# An antibody Fv against a phage-related baseplate assembly protein

A methionine, long, flexible and nonpolar, sits on a helix of the phage-related baseplate assembly protein that serves as our target. Around it lie an aspartate, a tyrosine and several small alanines, with a strand and loops bordering the site.

Target sequence: MHTGKPLDGIDHLRQSVQNILSTPLGSRIMRRDYGSRLPHLLDAPITRALTMDLYAATAQALAAHEPRITLRQVTARATASGTVTLVLTAHYLPEGKTVTLDGIQVR

Starting antibody Fv: VH: EVQLVESGAEVKKPGSSVKVSCKASGYSFRYFPTHWVRQAPGQGLEWMGGIFPFLDTTYYAQKFQGRVTITADESTSTAYMELSSLRSEDTAVYYCARLSQEVTTSLGVWGQGTTVTVSS VL: QSALTQPASVSGSLGQSVTISCTGTSSDIGRYYRVSWYQQHPGKAPNLMIYESNRASGVSNRFSGSKSGNTASLTISGLQAEDEADYYCSSGPVNGKGVFGGGTKLTVL

Backbone model:
Amino acid sequence: MHTGKPLDGIDHLRQSVQNILSTPLGSRIMRRDYGSRLPHLLDAPITRALTMDLYAATAQALAAHEPRITLRQVTARATASGTVTLVLTAHYLPEGKTVTLDGIQVR
Amino acid sequence: EVQLVESGAEVKKPGSSVKVSCKASGYSFRYFPTHWVRQAPGQGLEWMGGIFPFLDTTYYAQKFQGRVTITADESTSTAYMELSSLRSEDTAVYYCARLSQEVTTSLGVWGQGTTVTVSS
Amino acid sequence: QSALTQPASVSGSLGQSVTISCTGTSSDIGRYYRVSWYQQHPGKAPNLMIYESNRASGVSNRFSGSKSGNTASLTISGLQAEDEADYYCSSGPVNGKGVFGGGTKLTVL
């Protein structure tokens, strides 16, 4: 018989980061401060200057809502149809190590 | 209280440089871009550039590329704008400003402005 | 640099309403409504009033923003003497376009 493994710390972290960045601010009735400004920013053409705003919105949202990490680096790549893919490098406090979260898609 | 406090007024000669400081308080300076906007007498607002201290990443308006240098010191929560090769048309009030926390596309917090006068 | 067109001046009487227009293109306003409005009193820094259709924190409900086609509008109802100021629109991320409208001087009669 196989036993399912619980979601480990990094997998849970990835899911949390995905949720924070993809949730529009003010969209949760019980937690209107939860989420990020990223969904709003992505309704416009992606430019180099918008990339700085995307990075700032990412850093602000994770600092506010994901205490297990200290974000060290973010890069973004636009995809067709207004989706952005993020690669995040962070210090993961519970294990004291650097982790990379790639393929974080926000639309 | 979230504040931006700029350095004092400056009088400069053509061809020289000016460096204006902008000290931030009441928020995490590292995670908010700081922008520079100027206003010549009787004229409108003109964006010059900005810096995101977290990534040490700067952007400059094309008009100012090559003449403006924007830096930040996280240890003092201070941004700097240096404009070189000054001309009389650089006479203006220079503002630092920060994006609103609610809207990352709008400038919600402003310094008091620094008057720079360029005269021969 | 793209231009956002504002009237140079508008006026209104105490207690009345006034609307200040800001006209751009479909890429500036019509398609991606990200217009912000700033108020500036003489000798003071600009103050963010409106972003899209929302009021900034602490801004009176007498101020509202809207758009129709490629034109954004700031409407000020119940005009008061302290509303006399310059008003600027801007479109989209300020750093990406570096674009402010030319400004509108509001005179309260």
């Amino acid at each position: 018989m196989h036993t399912g493994k619980p979601l480990d710390g990094i997998d849970h972290l990835r899911q949390s980061v995905q949720n924070i960045l993809s949730t529009p601010l003010g969209s949760r009735i019980m937690r209107r401060d939860y989420g990020s400004r990223l969904p709003h920013l992505l309704d416009a053409p992606i430019t180099r200057a918008l990339t700085m705003d995307l990075y700032a919105a990412t850093a602000q949202a994770l600092a506010a809502h994901e205490p297990r990490i200290t974000l060290r680096q973010v890069t973004a790549r636009a995809t067709a149809s207004g989706t952005v893919t993020l690669v995040l490098t962070a210090h993961y406090l519970p294990e004291g190590k650097t982790v990379t979260l790639d393929g974080i898609q926000v639309r | 209280e979230v504040q931006l406090v700029e350095s004092g007024a400056e009088v400069k000669k053509p061809g020289s440089s000016v460096k204006v400081s902008c000290k931030a308080s009441g928020y995490s300076f590292r995670y908010f871009p700081t922008h520079w906007v100027r206003q010549a007498p009787g004229q409108g607002l003109e964006w010059m550039g900005g810096i995101f201290p977290f990534l040490d990443t700067t952007y400059y308006a094309q008009k100012f590329q090559g003449r403006v240098t924007i830096t930040a010191d996280e240890s003092t929560s201070t941004a700097y704008m240096e404009l070189s090769s000054l001309r009389s048309e650089d006479t203006a009030v220079y503002y630092c400003a920060r994006l609103s926390q609610e809207v990352t596309t709008s400038l919600g917090v402003w310094g008091q402005g620094t008057t720079v006068t360029v005269s021969s | 640099q793209s231009a956002l067109t504002q009237p140079a001046s508008v006026s209104g009487s105490l207690g009345q309403s006034v609307t200040i227009s800001c006209t751009g293109t479909s890429s500036d306003i019509g398609r991606y409504y990200r217009v912000s409005w700033y108020q500036q009193h003489p000798g003071k820094a600009p103050n963010l009033m409106i972003y899209e259709s929302n009021r900034a924190s602490g801004v009176s409900n007498r101020f509202s923003g809207s758009k129709s086609g490629n034109t954004a509008s700031l409407t000020i109802s119940g005009l008061q003497a302290e509303d006399e100021a310059d008003y600027y629109c801007s479109s989209g991320p300020v750093n990406g376009k570096g674009v402010f409208g030319g400004g509108t001087k509001l005179t309260v009669l």

Every structure and binding outcome described here is computed, and none is measured. Binder residues carry the prefix H: for the heavy chain or L: for the light chain, while target residues have no prefix. Numbering runs sequentially along each chain and follows no antibody convention. Each candidate makes one mutation in the template, the best design so far.

## CDR-H2 and the helix–strand border

The first candidate, H:F54V, replaces an aromatic ring in CDR-H2 with a short, branched side chain. The starting design has no reliably modelled position on the target, so the ring's contacts are unknown. Carrying H:F54V, the binder is predicted to interact more weakly than the template does. It cannot be placed reliably either, leaving lost nonpolar surface as only a guess at the cause. H:F54 stays.

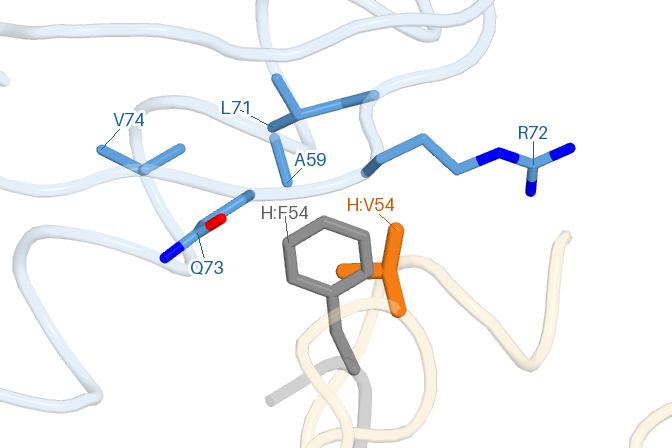
H:F54V near target A59, L71 and R72, with the old side chain in gray, the new one in orange and target residues in blue. Here and below, any dashes link polar atoms that lie close in one sampled model; only those that persist from model to model count as bonds in the text.

H:Y59Q exchanges another CDR-H2 ring, also of unknown contacts, for a slimmer polar amide. This variant's predicted grip on the target is tighter than before. The complex now takes a defined arrangement, with H:Q59 resting against M52. Glutamine may fit beside the methionine more easily than tyrosine does. This candidate becomes the template.

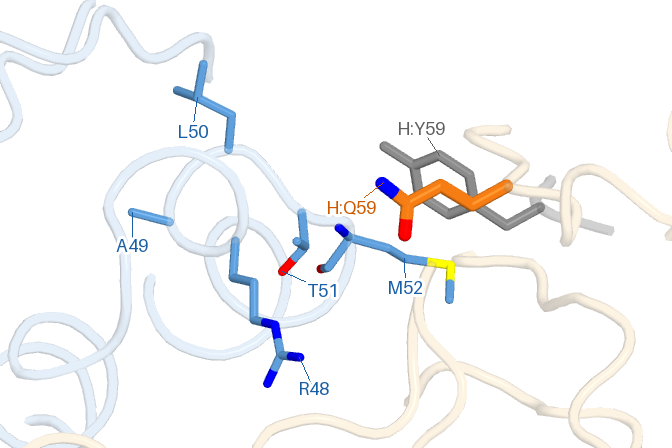
H:Y59Q beside target residues R48 through M52.

H:L55H puts an imidazole in place of a CDR-H2 leucine that leans on Y55. Computed binding is about level with the template. The histidine keeps Y55, reaches V74 and hydrogen-bonds to its backbone, while H:F52 loses touch with A59. The gains and the loss may cancel, and the template keeps leucine.

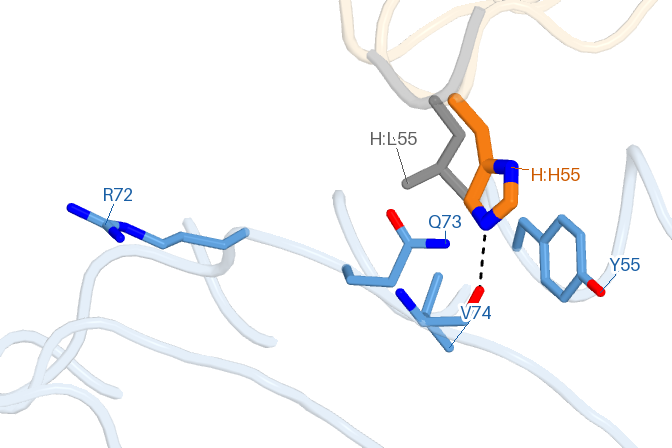
H:L55H with target Y55, R72, Q73 and V74.

## The helical face and its edges

H:Y31K changes a CDR-H1 tyrosine that covers A59 and A63 and whose backbone hydrogen-bonds to Q60. Once lysine is introduced, the modelled interaction weakens sharply. The binder no longer has a dependable placement, and the mutation is dropped. A flat ring probably suits the shallow alanine surface far better than a flexible, charged chain.

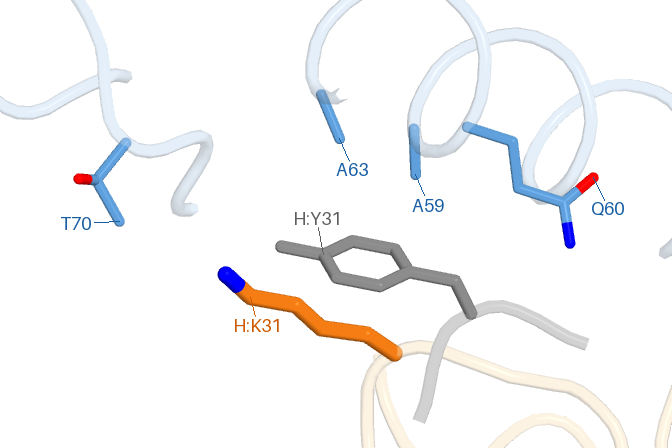
H:Y31K with target A59, Q60, A63 and T70.

L:G98R adds a long, positive side chain to CDR-L3, where glycine makes no consistent contact with the target. With this mutation, the binder forms a stronger predicted interaction than the template. The arginine makes a salt bridge with D53, which likely outweighs the accompanying loss of contact between H:F52 and A59. L:G98R joins H:Y59Q in the template.

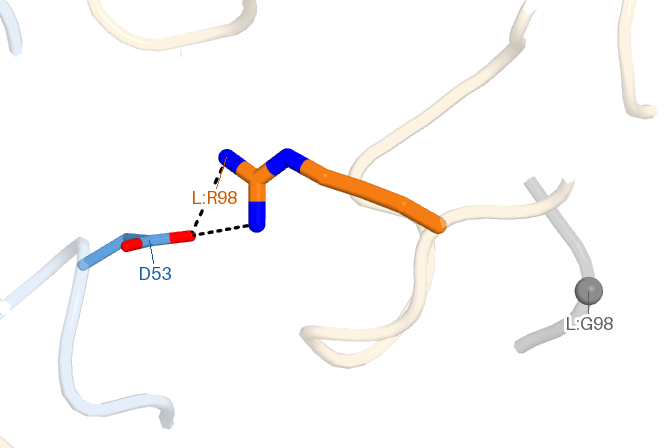
L:G98R and target D53, with the two binders superimposed.

H:F54D places a carboxylate where the phenylalanine, in the current template, lies against L71 and R72 of the strand. The variant's computed grip is far looser than before, and no trustworthy arrangement emerges. Although R72 might seem a natural partner for aspartate, the failure of both valine and aspartate suggests that this position needs a broad nonpolar surface. Phenylalanine is retained.

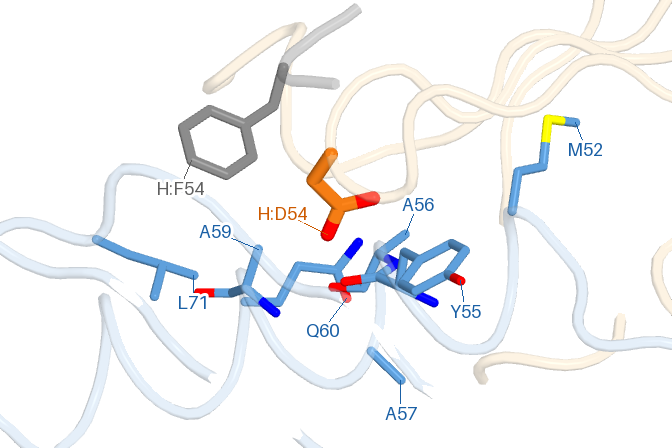
H:F54D in superimposed binders, near target Y55, A56, A59 and L71.

H:P33A removes the ring of a CDR-H1 proline that nestles against M52 and A56. Predicted binding goes down relative to the template. Alanine keeps M52 but loses A56, and a new contact between H:H35 and M52 does not make up the difference. Proline probably fills this space better and may also stiffen the loop, so it stays.

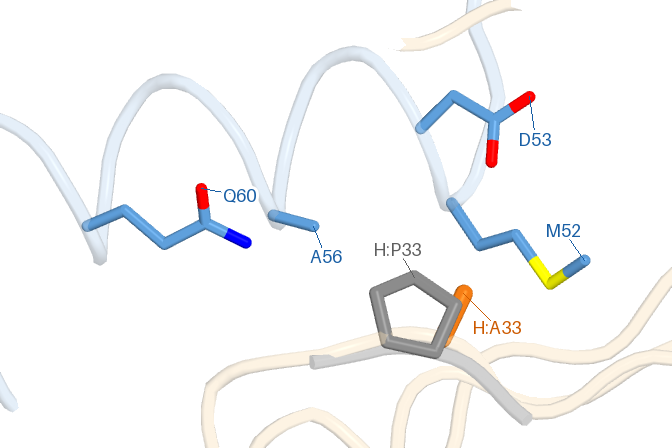
H:P33A with target M52, D53, A56 and Q60.

H:Y31E brings a negative charge to the position where tyrosine spans A59 and A63 and bonds through its backbone to Q60. With glutamate in place, the interaction is expected to weaken greatly. The binder again lacks a reliable placement, and the template is unchanged. Since both charges fare badly, losing the ring probably matters more than the sign of the charge.

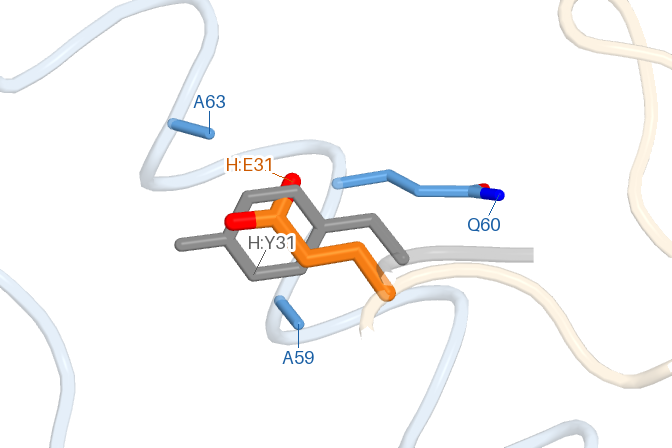
H:Y31E facing target A59, Q60 and A63.

## The heavy-chain loops at the rim and the centre

H:T104S takes a methyl group from a CDR-H3 threonine that touches R37, in a target loop. Carrying serine, the binder forms a predicted interaction that roughly matches the template's. Serine still meets R37 and also reaches L41, so the methyl group appears dispensable. With no clear gain, threonine remains.

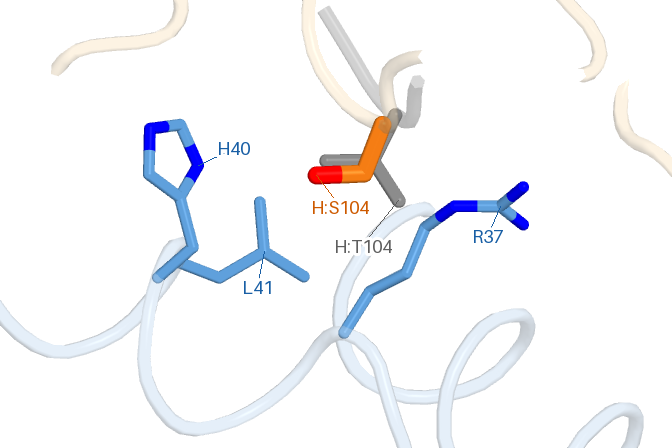
H:T104S near target R37, H40 and L41.

H:F52L substitutes leucine for a CDR-H2 ring that sits against M52, Y55 and A56. The variant's modelled grip is tighter than before. Leucine touches the same residues, so the contacts alone do not explain the gain, though its compact, branched shape may fit the helix more comfortably. H:F52L enters the template.

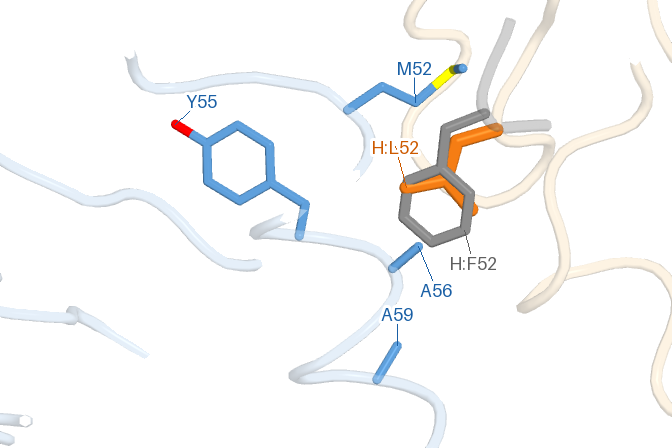
H:F52L with target M52, Y55, A56 and A59.

H:Y31K is now made in this updated template, where the tyrosine keeps its contacts with A59, Q60 and A63 and also hydrogen-bonds to the backbone of L71. Computed binding falls steeply against the template, and the binder's position becomes uncertain. The improvements elsewhere apparently cannot compensate for the missing tyrosine, which is kept.

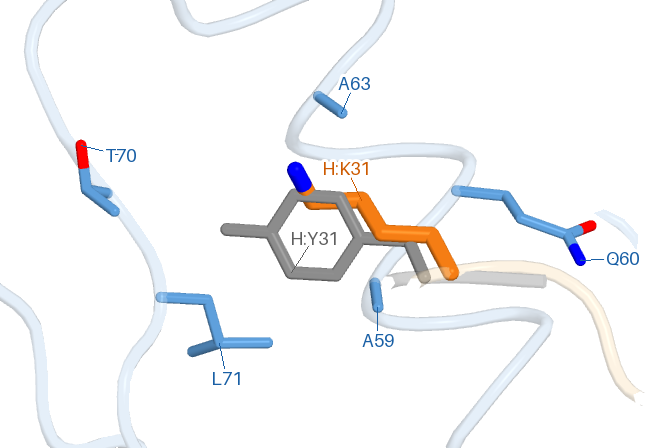
H:Y31K with target A59, Q60, A63, T70 and L71.

H:F32Y adds a hydroxyl to the neighbouring CDR-H1 ring, which rests on Q60. Once it is introduced, the predicted interaction persists essentially unaltered. Tyrosine lies against Q60 too, and its hydroxyl seems to find no partner on the target. The mutation is not carried forward.

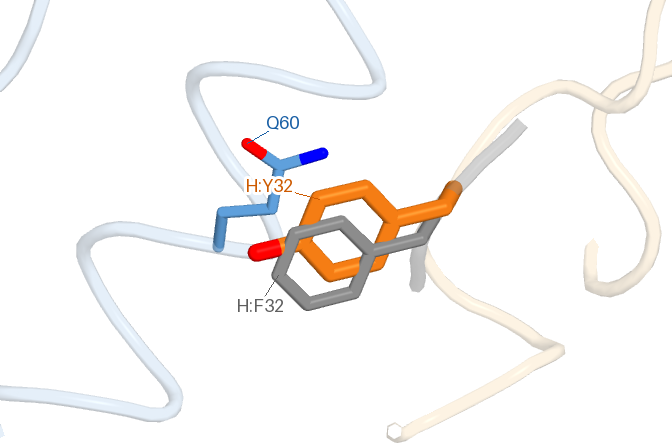
H:F32Y beside target Q60.

H:V103S puts a small polar residue in place of a CDR-H3 valine that has no lasting contact with the target. The expected grip is neither clearly tighter nor looser than before. Serine only grazes R37, while L:R31 picks up a contact with P45. The position is probably too peripheral to matter much, and valine stays.

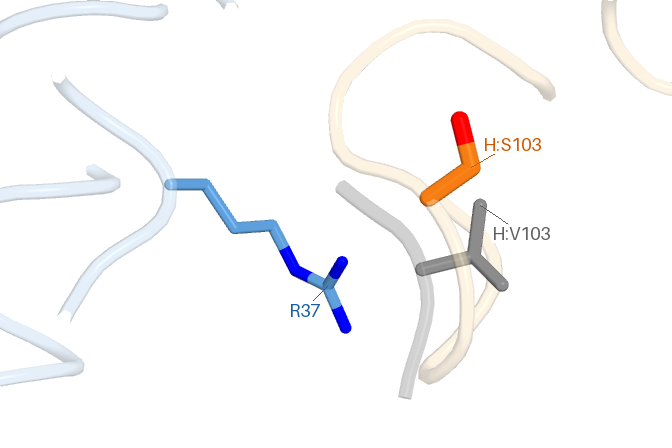
H:V103S near target R37.

## Around the target methionine

H:Q59Y restores the starting tyrosine where glutamine lies against M52. This variant's predicted hold is looser than the template's. Yet tyrosine both touches M52 and hydrogen-bonds to its backbone, and L:R34 gains packing against H40. These contacts do not account for the result, but it agrees with the earlier comparison of the same two residues. Glutamine is retained.

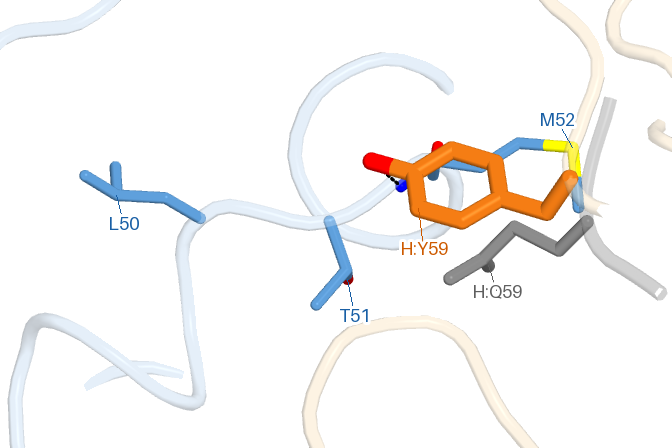
H:Q59Y with target L50, T51 and M52.

H:L52M gives a longer, unbranched side chain to the position where leucine meets target M52, Y55 and A56. Modelled binding is down compared with the template, which keeps leucine. The new methionine touches the same partners, as phenylalanine also does. Shape is therefore a plausible explanation, along with the cost of holding a more flexible chain still.

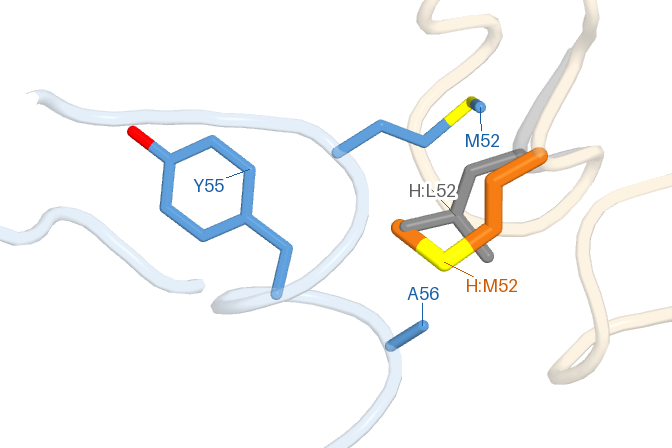
H:L52M against target M52, Y55 and A56.

## The interface as a whole

The best design combines H:Y59Q, L:G98R and H:F52L. Its predicted binding is far better than that of the start, although confidence in the modelled interface is only moderate.

Final sequence: VH: EVQLVESGAEVKKPGSSVKVSCKASGYSFRYFPTHWVRQAPGQGLEWMGGILPFLDTTQYAQKFQGRVTITADESTSTAYMELSSLRSEDTAVYYCARLSQEVTTSLGVWGQGTTVTVSS VL: QSALTQPASVSGSLGQSVTISCTGTSSDIGRYYRVSWYQQHPGKAPNLMIYESNRASGVSNRFSGSKSGNTASLTISGLQAEDEADYYCSSGPVNGKRVFGGGTKLTVL

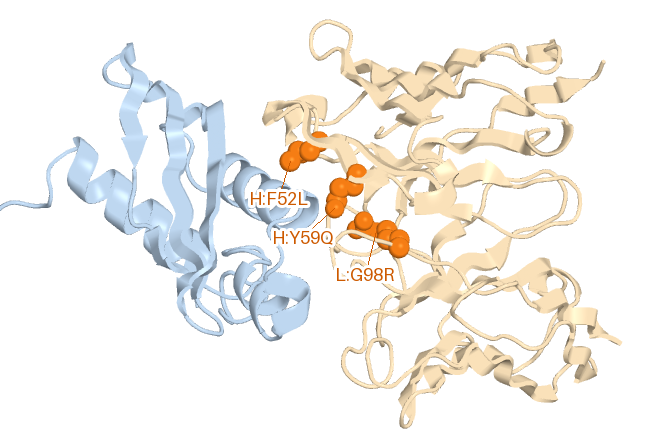
The final complex, with the target in pale blue, the binder in pale orange and the side chains that differ from the start as orange spheres.

The predictions favor a binder that covers the target helix with well-fitted, largely nonpolar side chains. Tyrosine at H:31 lies over A59 and A63 and bonds to the backbone of L71, while phenylalanine at H:54 reaches from A59 to L71 and R72. Around target M52, the preferred residues are proline at H:33, leucine at H:52 and glutamine at H:59.

The light chain supplies complementary charge. Arginine at L:98 pairs with D53, and L:R34 pairs with D43, although no candidate tests that second bridge. H:32, H:55, H:103 and H:104 each tolerate the one substitution tried, without a clear predicted benefit.

Above all, the predictions argue against replacing the rings at H:31 and H:54 with charged residues. They also disfavor valine at H:54, alanine at H:33, phenylalanine or methionine at H:52, and tyrosine at H:59. An extra hydrogen bond is not reason enough to keep a mutation, since neither histidine at H:55 nor tyrosine at H:59 turns one into stronger predicted binding.